Redesigning a minibinder against an Emticicia DUF2384 protein

The target is a DUF2384 domain-containing protein from Emticicia: MSEVMFLLFNQSVKNQSDLIELARTGIPKNAVVKMAKQLSFSGKELAIIINLSERTLQRYPDNKKLEKTASEKAIQLAKLYERGSEVWGDLERFKGWMRHPNPFLGSKTPLEILDTNFGFEMVLDEIGRIEHGILA

The starting minibinder has 81 residues: MIEKIIKDIEKIPRLIRALKAQTAYLARLIREAPNYPPGSGARIRQDQKIIQTDYLIQVFSDLLPFFPERLRRHIRQFLAQ

A model of the two together, with the target as the first chain:
Amino acid sequence: MSEVMFLLFNQSVKNQSDLIELARTGIPKNAVVKMAKQLSFSGKELAIIINLSERTLQRYPDNKKLEKTASEKAIQLAKLYERGSEVWGDLERFKGWMRHPNPFLGSKTPLEILDTNFGFEMVLDEIGRIEHGILA
Amino acid sequence: MIEKIIKDIEKIPRLIRALKAQTAYLARLIREAPNYPPGSGARIRQDQKIIQTDYLIQVFSDLLPFFPERLRRHIRQFLAQ
């Protein structure tokens, strides 16, 4: 279990059922903001990824549970960075890759396409390309 | 844990193999690129493959020195238990 997932939930997440239940229950705003700081996201970038306005997110109380869809996107983001940090072996190296133009993504950065579920899938596929190159 | 050490040991030779494979492929792509007319669809696709392969070489090259260093750190942590 990664430090990123621990920051999001302040506890270990052991399986997919735990993640589903956390999304249904809702992730507290302060946990998501804390995760975003560790991953070096601005408030604007976070808001875009979880599909909330920055103003709405700012107005939430710290302990407010996010809606199911926003909570799901926060969990997806954490899982993506958990996997990428493992493949790169270093969170800071993976953060750099996420912000660098990628010729497999039409010269867009991985970060800038995370505003859609298709973009998440494309980024995970690219992480897999690097991982398979190491494992193959 | 020992699992981290085993994982790092396995990654190092795979990175070297990936670099060798991508370097050989890049050399072939460059050698063959003049066979396609400039501006043709085939040449554009070949040039894109060159850009992508060069990118993969850069990624693997940046990762290669890191895993031996991380392996040494994991061994030190294991021995300190």

The site combines helical target residues, including Trp88, Trp97 and Ile130, with loops around Gly89, Pro103 and Ile134. The binder meets it mainly through its second helix. All structures here are computed, and each change in binding is a prediction that no measurement has confirmed. Each round tests substitutions on the parent, the best design so far.

Round 1 tries Arg14Asn, which ranks lower. Arg14, on the binder's first helix, only grazes the target's Gly133, yet the shorter, neutral asparagine leaves no reliable pose. So light a contact does not explain the loss.

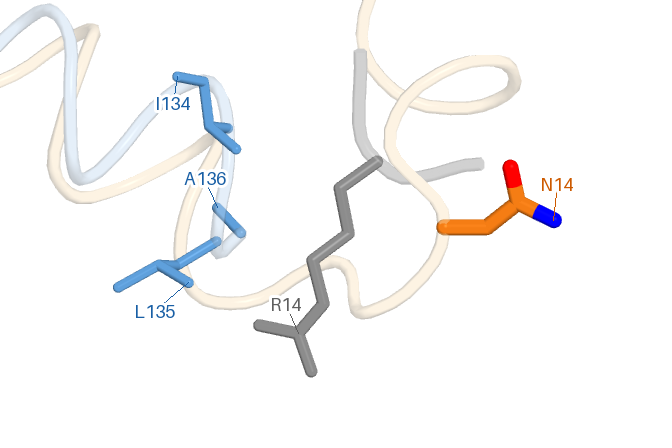
Arg14Asn laid onto the parent's pose near target Ile134, Leu135 and Ala136, with the old side chain gray, the new one orange and the target blue. Here and below, any dashes link polar atoms that lie close in one sampled model; only those that persist from model to model count as bonds in the text.

In round 2, Phe60Arg ranks about level with the parent, which stays. Phe60, on the second helix, rests against the target's Ile130 and Gly133. Arginine keeps both contacts and hydrogen-bonds to the backbone of Arg129, Ile130 and Ile134. The cost of pulling a charge away from water may cancel that gain.

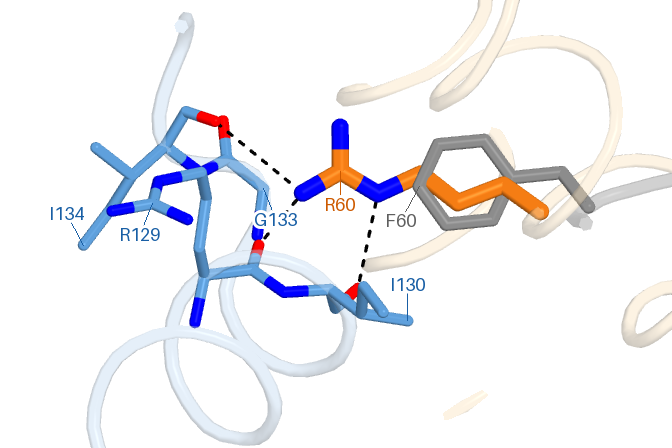
Phe60Arg with target Arg129, Ile130, Gly133 and Ile134.

Lys11Met, in round 3, is expected to help and is carried forward. On the first helix, lysine merely brushed the target's Glu86 and Val87. Methionine lies against the target's Ile134, which the binder's Phe60 now reaches too, plausibly forming a small hydrophobic cluster.

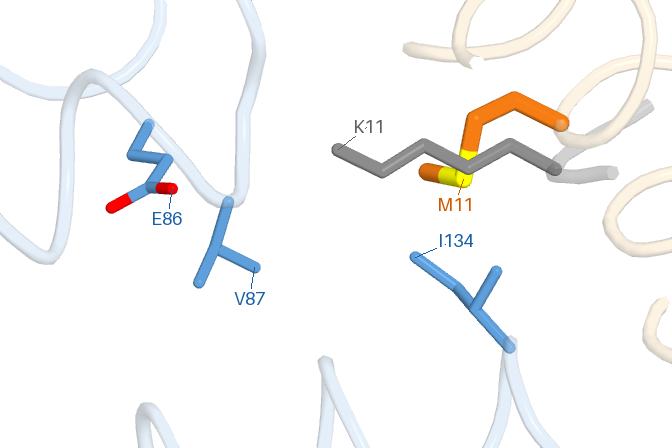
Lys11Met with target Glu86, Val87 and Ile134.

Round 4 makes Val59Phe, and the design ranks far lower. Valine sits on the second helix against the target's Ile130, while phenylalanine yields no dependable pose. The ring is probably too large for the space.

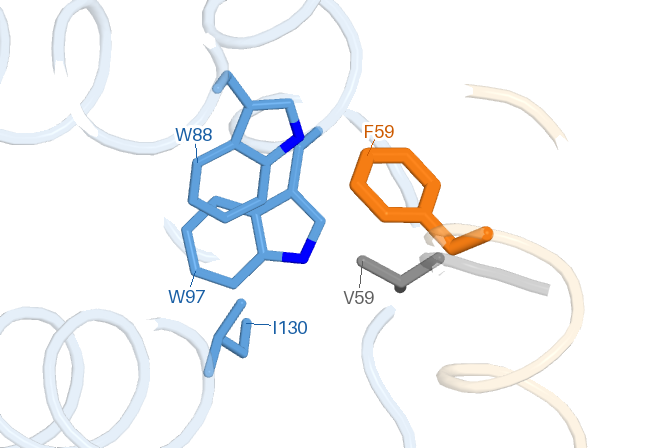
Val59Phe with target Trp88, Trp97 and Ile130.

Round 5 combines Arg14Gln, Arg17Asn and Leu56Met, which are expected to hurt greatly. In the parent, Arg14 now leans on the target's Ile134 and Leu135, Arg17 skims Ala136, and Leu56 contacts Phe104 and Arg129. The variant cannot be placed with confidence. Losing two long, charged side chains could matter, as could a more flexible residue at 56, but their effects cannot be separated.

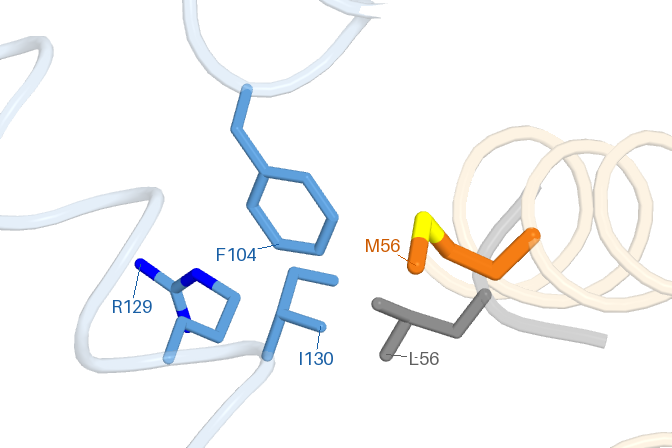
Leu56Met laid onto the parent's pose, with target Phe104, Arg129 and Ile130.

Tyr55Trp, Phe60Tyr and Phe66Glu together rank far lower in round 6, with no trustworthy pose. All lie on the second helix. Tyr55 hydrogen-bonded to the target's Trp97 and Asn102 and covered Asn102 through Phe104, Phe60 touched Gly133 and Ile134, and Phe66 lay over Gly89, Asp90 and Arg93. Tryptophan lacks tyrosine's hydroxyl, and glutamate puts a negative charge near the target's Asp90, so either could contribute.

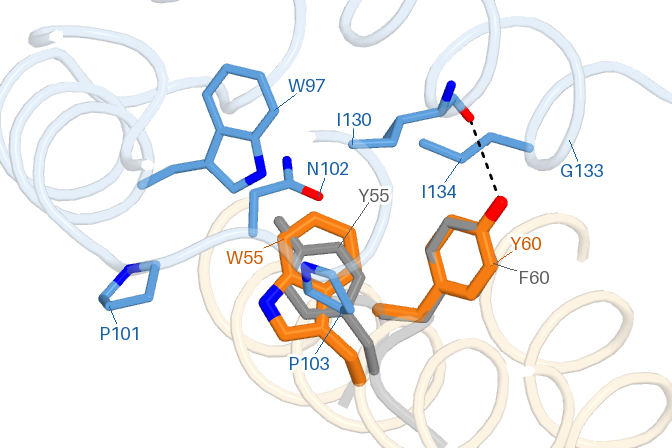
Tyr55Trp and Phe60Tyr with target Trp97, Pro101 to Pro103, Ile130, Gly133 and Ile134.

Round 7 tests Leu56Trp alone, and it is expected to hurt. Leucine fits against the target's Phe104 and Arg129, whereas tryptophan leaves the pose uncertain. The spot may need leucine's particular shape more than extra hydrophobic surface.

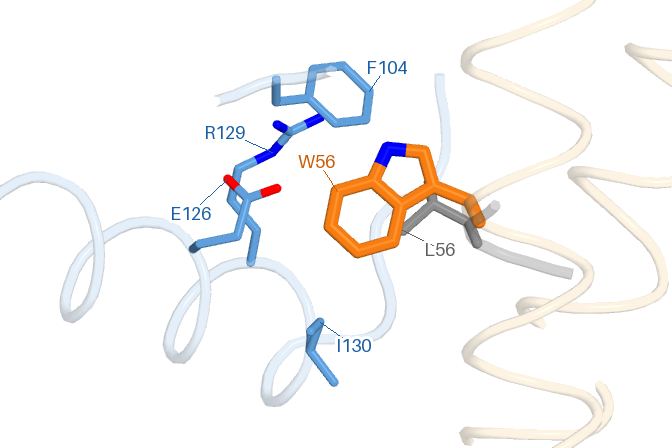
Leu56Trp with target Phe104, Glu126, Arg129 and Ile130.

With Gln52Leu, Val59Leu and Phe60Arg, round 8 ranks much lower and gives no credible pose. The original residues touched the target's Pro103 and Phe104, Ile130, and Gly133 and Ile134, respectively. Arg60 was neutral on an earlier parent, so suspicion falls on the lost amide at 52 or the added bulk at 59.

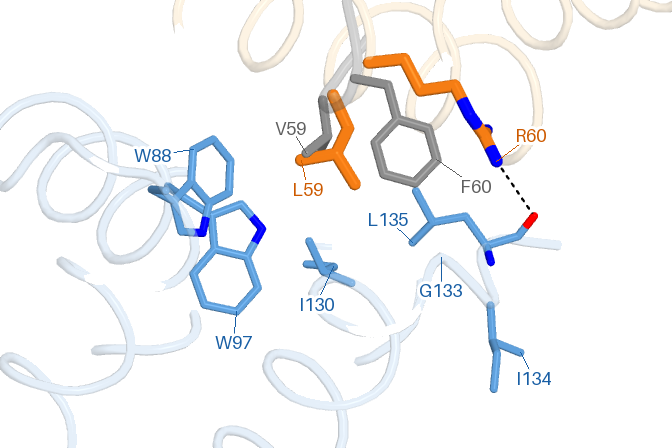
Phe60Arg and Val59Leu with target Trp88, Trp97, Ile130 and Gly133 to Leu135.

Round 9 brings Tyr25His, Asp47Glu and Phe60Tyr, which rank higher and become the parent. Binder positions 25 and 47 make no lasting target contact before or after. Tyr60 keeps phenylalanine's contacts with the target's Gly133 and Ile134, and adds packing and a backbone hydrogen bond at Ile130. An uncharged ring with a polar tip seems suited to this spot, though the three substitutions share the credit.

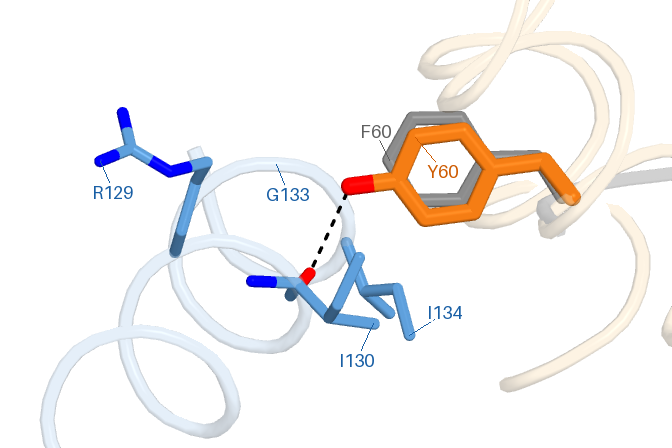
Phe60Tyr with target Arg129, Ile130, Gly133 and Ile134.

In round 10, Met11Lys, Gln22Asn and Ser40Gly are expected to help, and all are kept. The restored lysine trades methionine's contact with the target's Ile134 for hydrogen bonds to the backbone of Glu86 and Val87. Asn22 grazes the target's Leu135, which glutamine did not, and loop position 40 stays clear of the target.

Elsewhere, the binder's His25 now meets Leu135 and bonds to the Ala136 backbone, and its Gln52 bonds to the Pro103 backbone. Its Arg14 and Leu15 leave Ile134, and Tyr60 leaves Gly133. Since methionine helped earlier, the preference at 11 may depend on the surrounding residues.

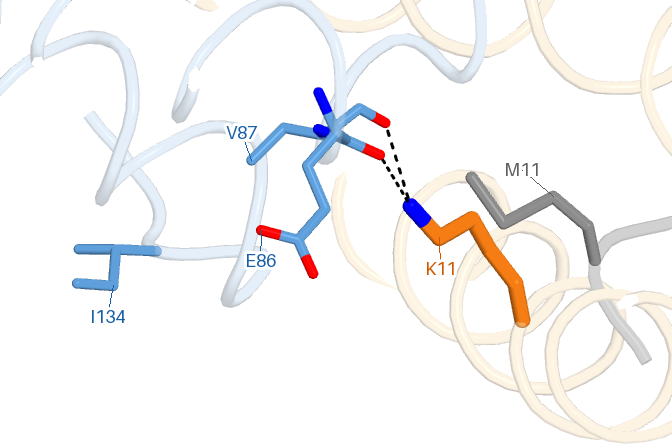
Met11Lys with target Glu86, Val87 and Ile134.

Round 11 pairs Tyr60Phe with Arg70Asn and ranks lower. Phenylalanine touches the target's Ile130 and Gly133 but cannot make tyrosine's bonds to the Arg129 and Ile130 backbone. Arg70, on the second helix, packed against and bonded to the target's Gly89, which asparagine hardly reaches. The binder's Ala18 gains contact with Gly133, while His25 loses its Ala136 bond. The missing hydrogen bonds are a plausible cause, but neither substitution is isolated.

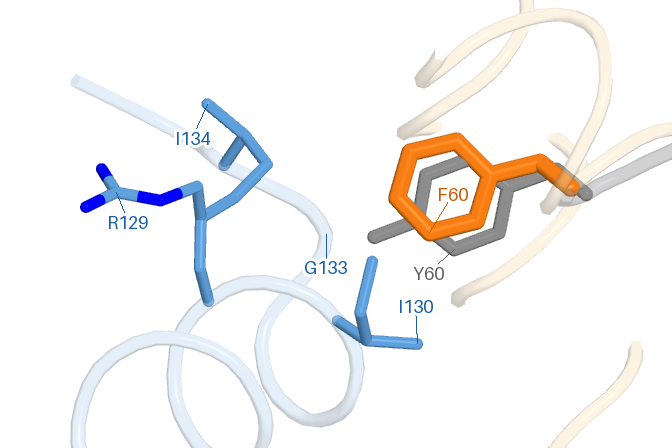
Tyr60Phe with target Arg129, Ile130, Gly133 and Ile134.

Arg70Tyr, in round 12, is expected to hurt considerably. Tyrosine keeps none of arginine's hold on the target's Gly89. Although the binder's Tyr60 regains Gly133, His25 lets go of Leu135 and Ala136, and Gln52 loses its Pro103 bond. Arginine's long, flexible side chain may help seat the whole binder.

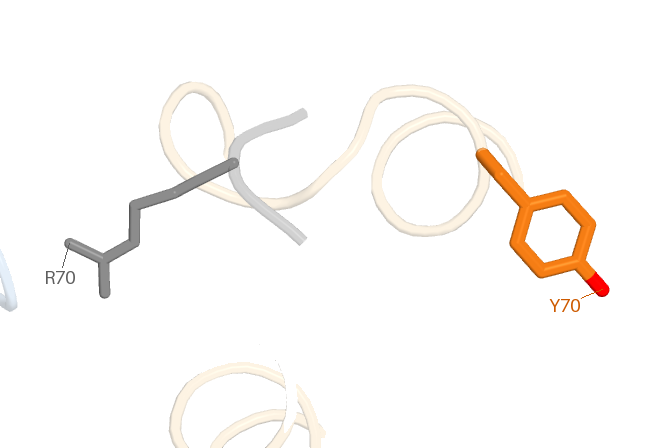
Arg70Tyr, with the parent laid onto the new pose and no target residue close enough to draw.

Round 13 introduces Lys20Pro, His25Arg and Gln58Glu, and ranks far lower. Position 20 stays off the target, but proline tends to disrupt a helix. Arg25 only skims the target's Ala136, losing histidine's bond there and its packing on Leu135, while Glu58 newly brushes His100. The binder's Lys11 swaps its Glu86 bond for a salt bridge with Glu131, Ala18 meets Gly133, and Gln48 and Gln52 lose their Pro103 bonds. No single culprit can be picked out.

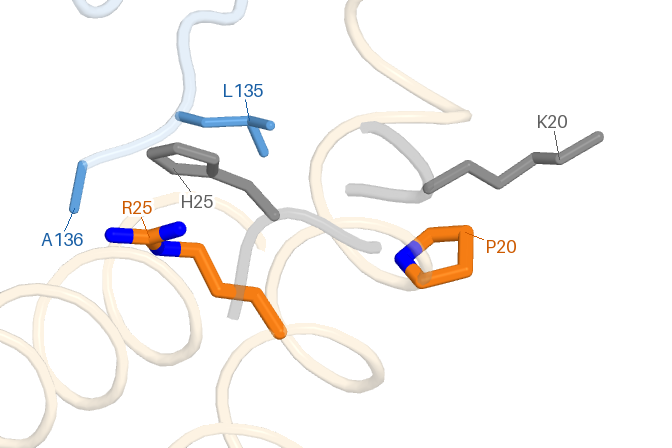
His25Arg and Lys20Pro with target Leu135 and Ala136.

Ala18Tyr ranks much lower in round 14. Alanine, on the first helix, scarcely touched the target's Gly133. Tyrosine reaches the target's Phe104, but the pose shifts, costing Lys11 its Glu86 bond and His25 its contacts with Leu135 and Ala136. The ring seems to act as a wedge.

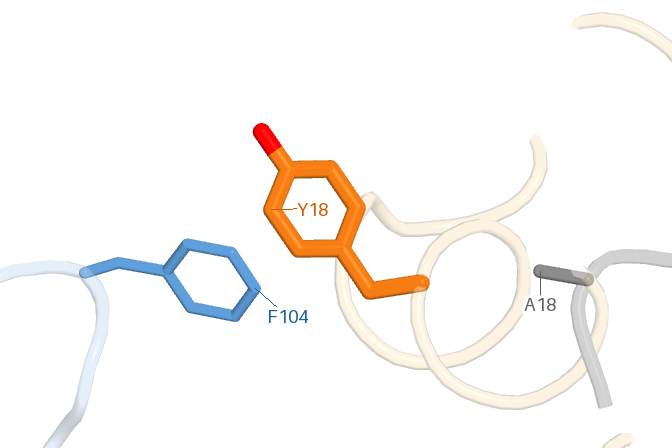
Ala18Tyr with target Phe104, the parent laid onto the new pose.

Round 15 makes Pro68Leu, which is expected to help and is retained. Neither residue has a stable target contact, so the interface offers no explanation. Leucine can make the backbone hydrogen bond that proline cannot, which may steady the second helix.

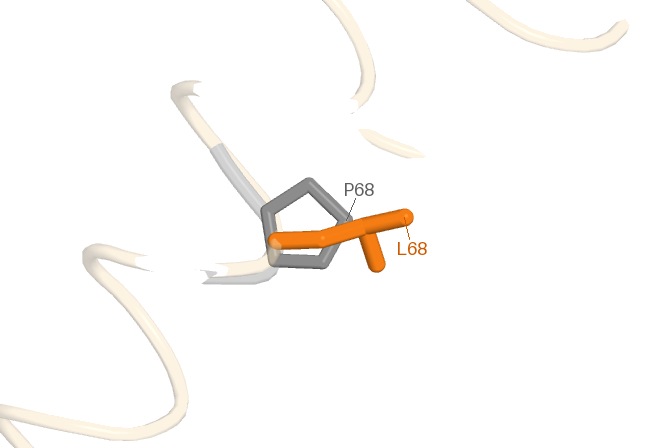
Pro68Leu, with no target residue near enough to draw.

In round 16, Pro13Ile and Ala27Arg rank higher and are kept. Both first-helix positions stay off the target. The binder's Lys11 favors the target's Val87 backbone, giving up a hydrogen bond and salt bridge with Glu86, and Arg70 loses its Gly89 bond, so that bond is apparently dispensable here. These contacts do not account for the gain, which may come from a more regular helix.

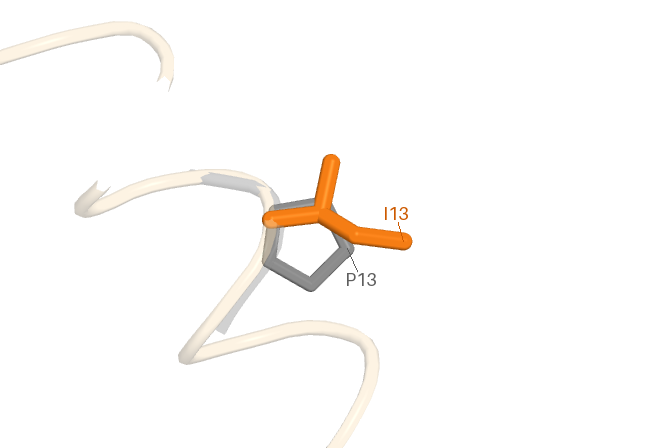
Pro13Ile, with no target residue within drawing range.

That design is the best overall and ranks far above the start, with a confidently predicted interface. It carries Pro13Ile, Gln22Asn, Tyr25His, Ala27Arg, Ser40Gly, Asp47Glu, Phe60Tyr and Pro68Leu: MIEKIIKDIEKIIRLIRALKANTAHLRRLIREAPNYPPGGGARIRQEQKIIQTDYLIQVYSDLLPFFLERLRRHIRQFLAQ

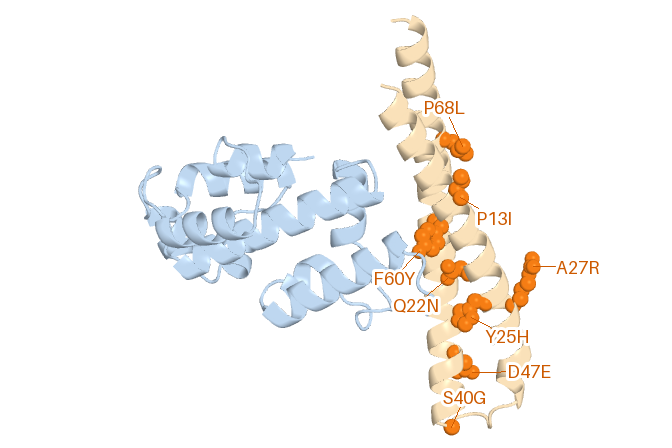
The final complex, with the target pale blue, the binder pale orange and side chains that differ from the start as orange spheres.

For this target, the predictions favor a second helix with closely fitted side chains. The binder's Ile51, Gln52 and Tyr55 cover the target's Pro103 loop, with the amide and hydroxyl available for hydrogen bonds. Medium-sized Leu56 meets the target's Phe104 and Arg129, and small Val59 meets Ile130. Hydrophobic Leu63, Phe66 and Phe67 cover the patch around the target's Trp88 and Gly89.

Around that core, the predictions favor polar groups that reach the target's backbone: Lys11 to Val87, His25 to Ala136, and Tyr60 to Arg129 and Ile130. They also favor keeping arginine at binder positions 14 and 70, and they disfavor large rings at 18, 56 and 59 and, more tentatively, proline within the helices.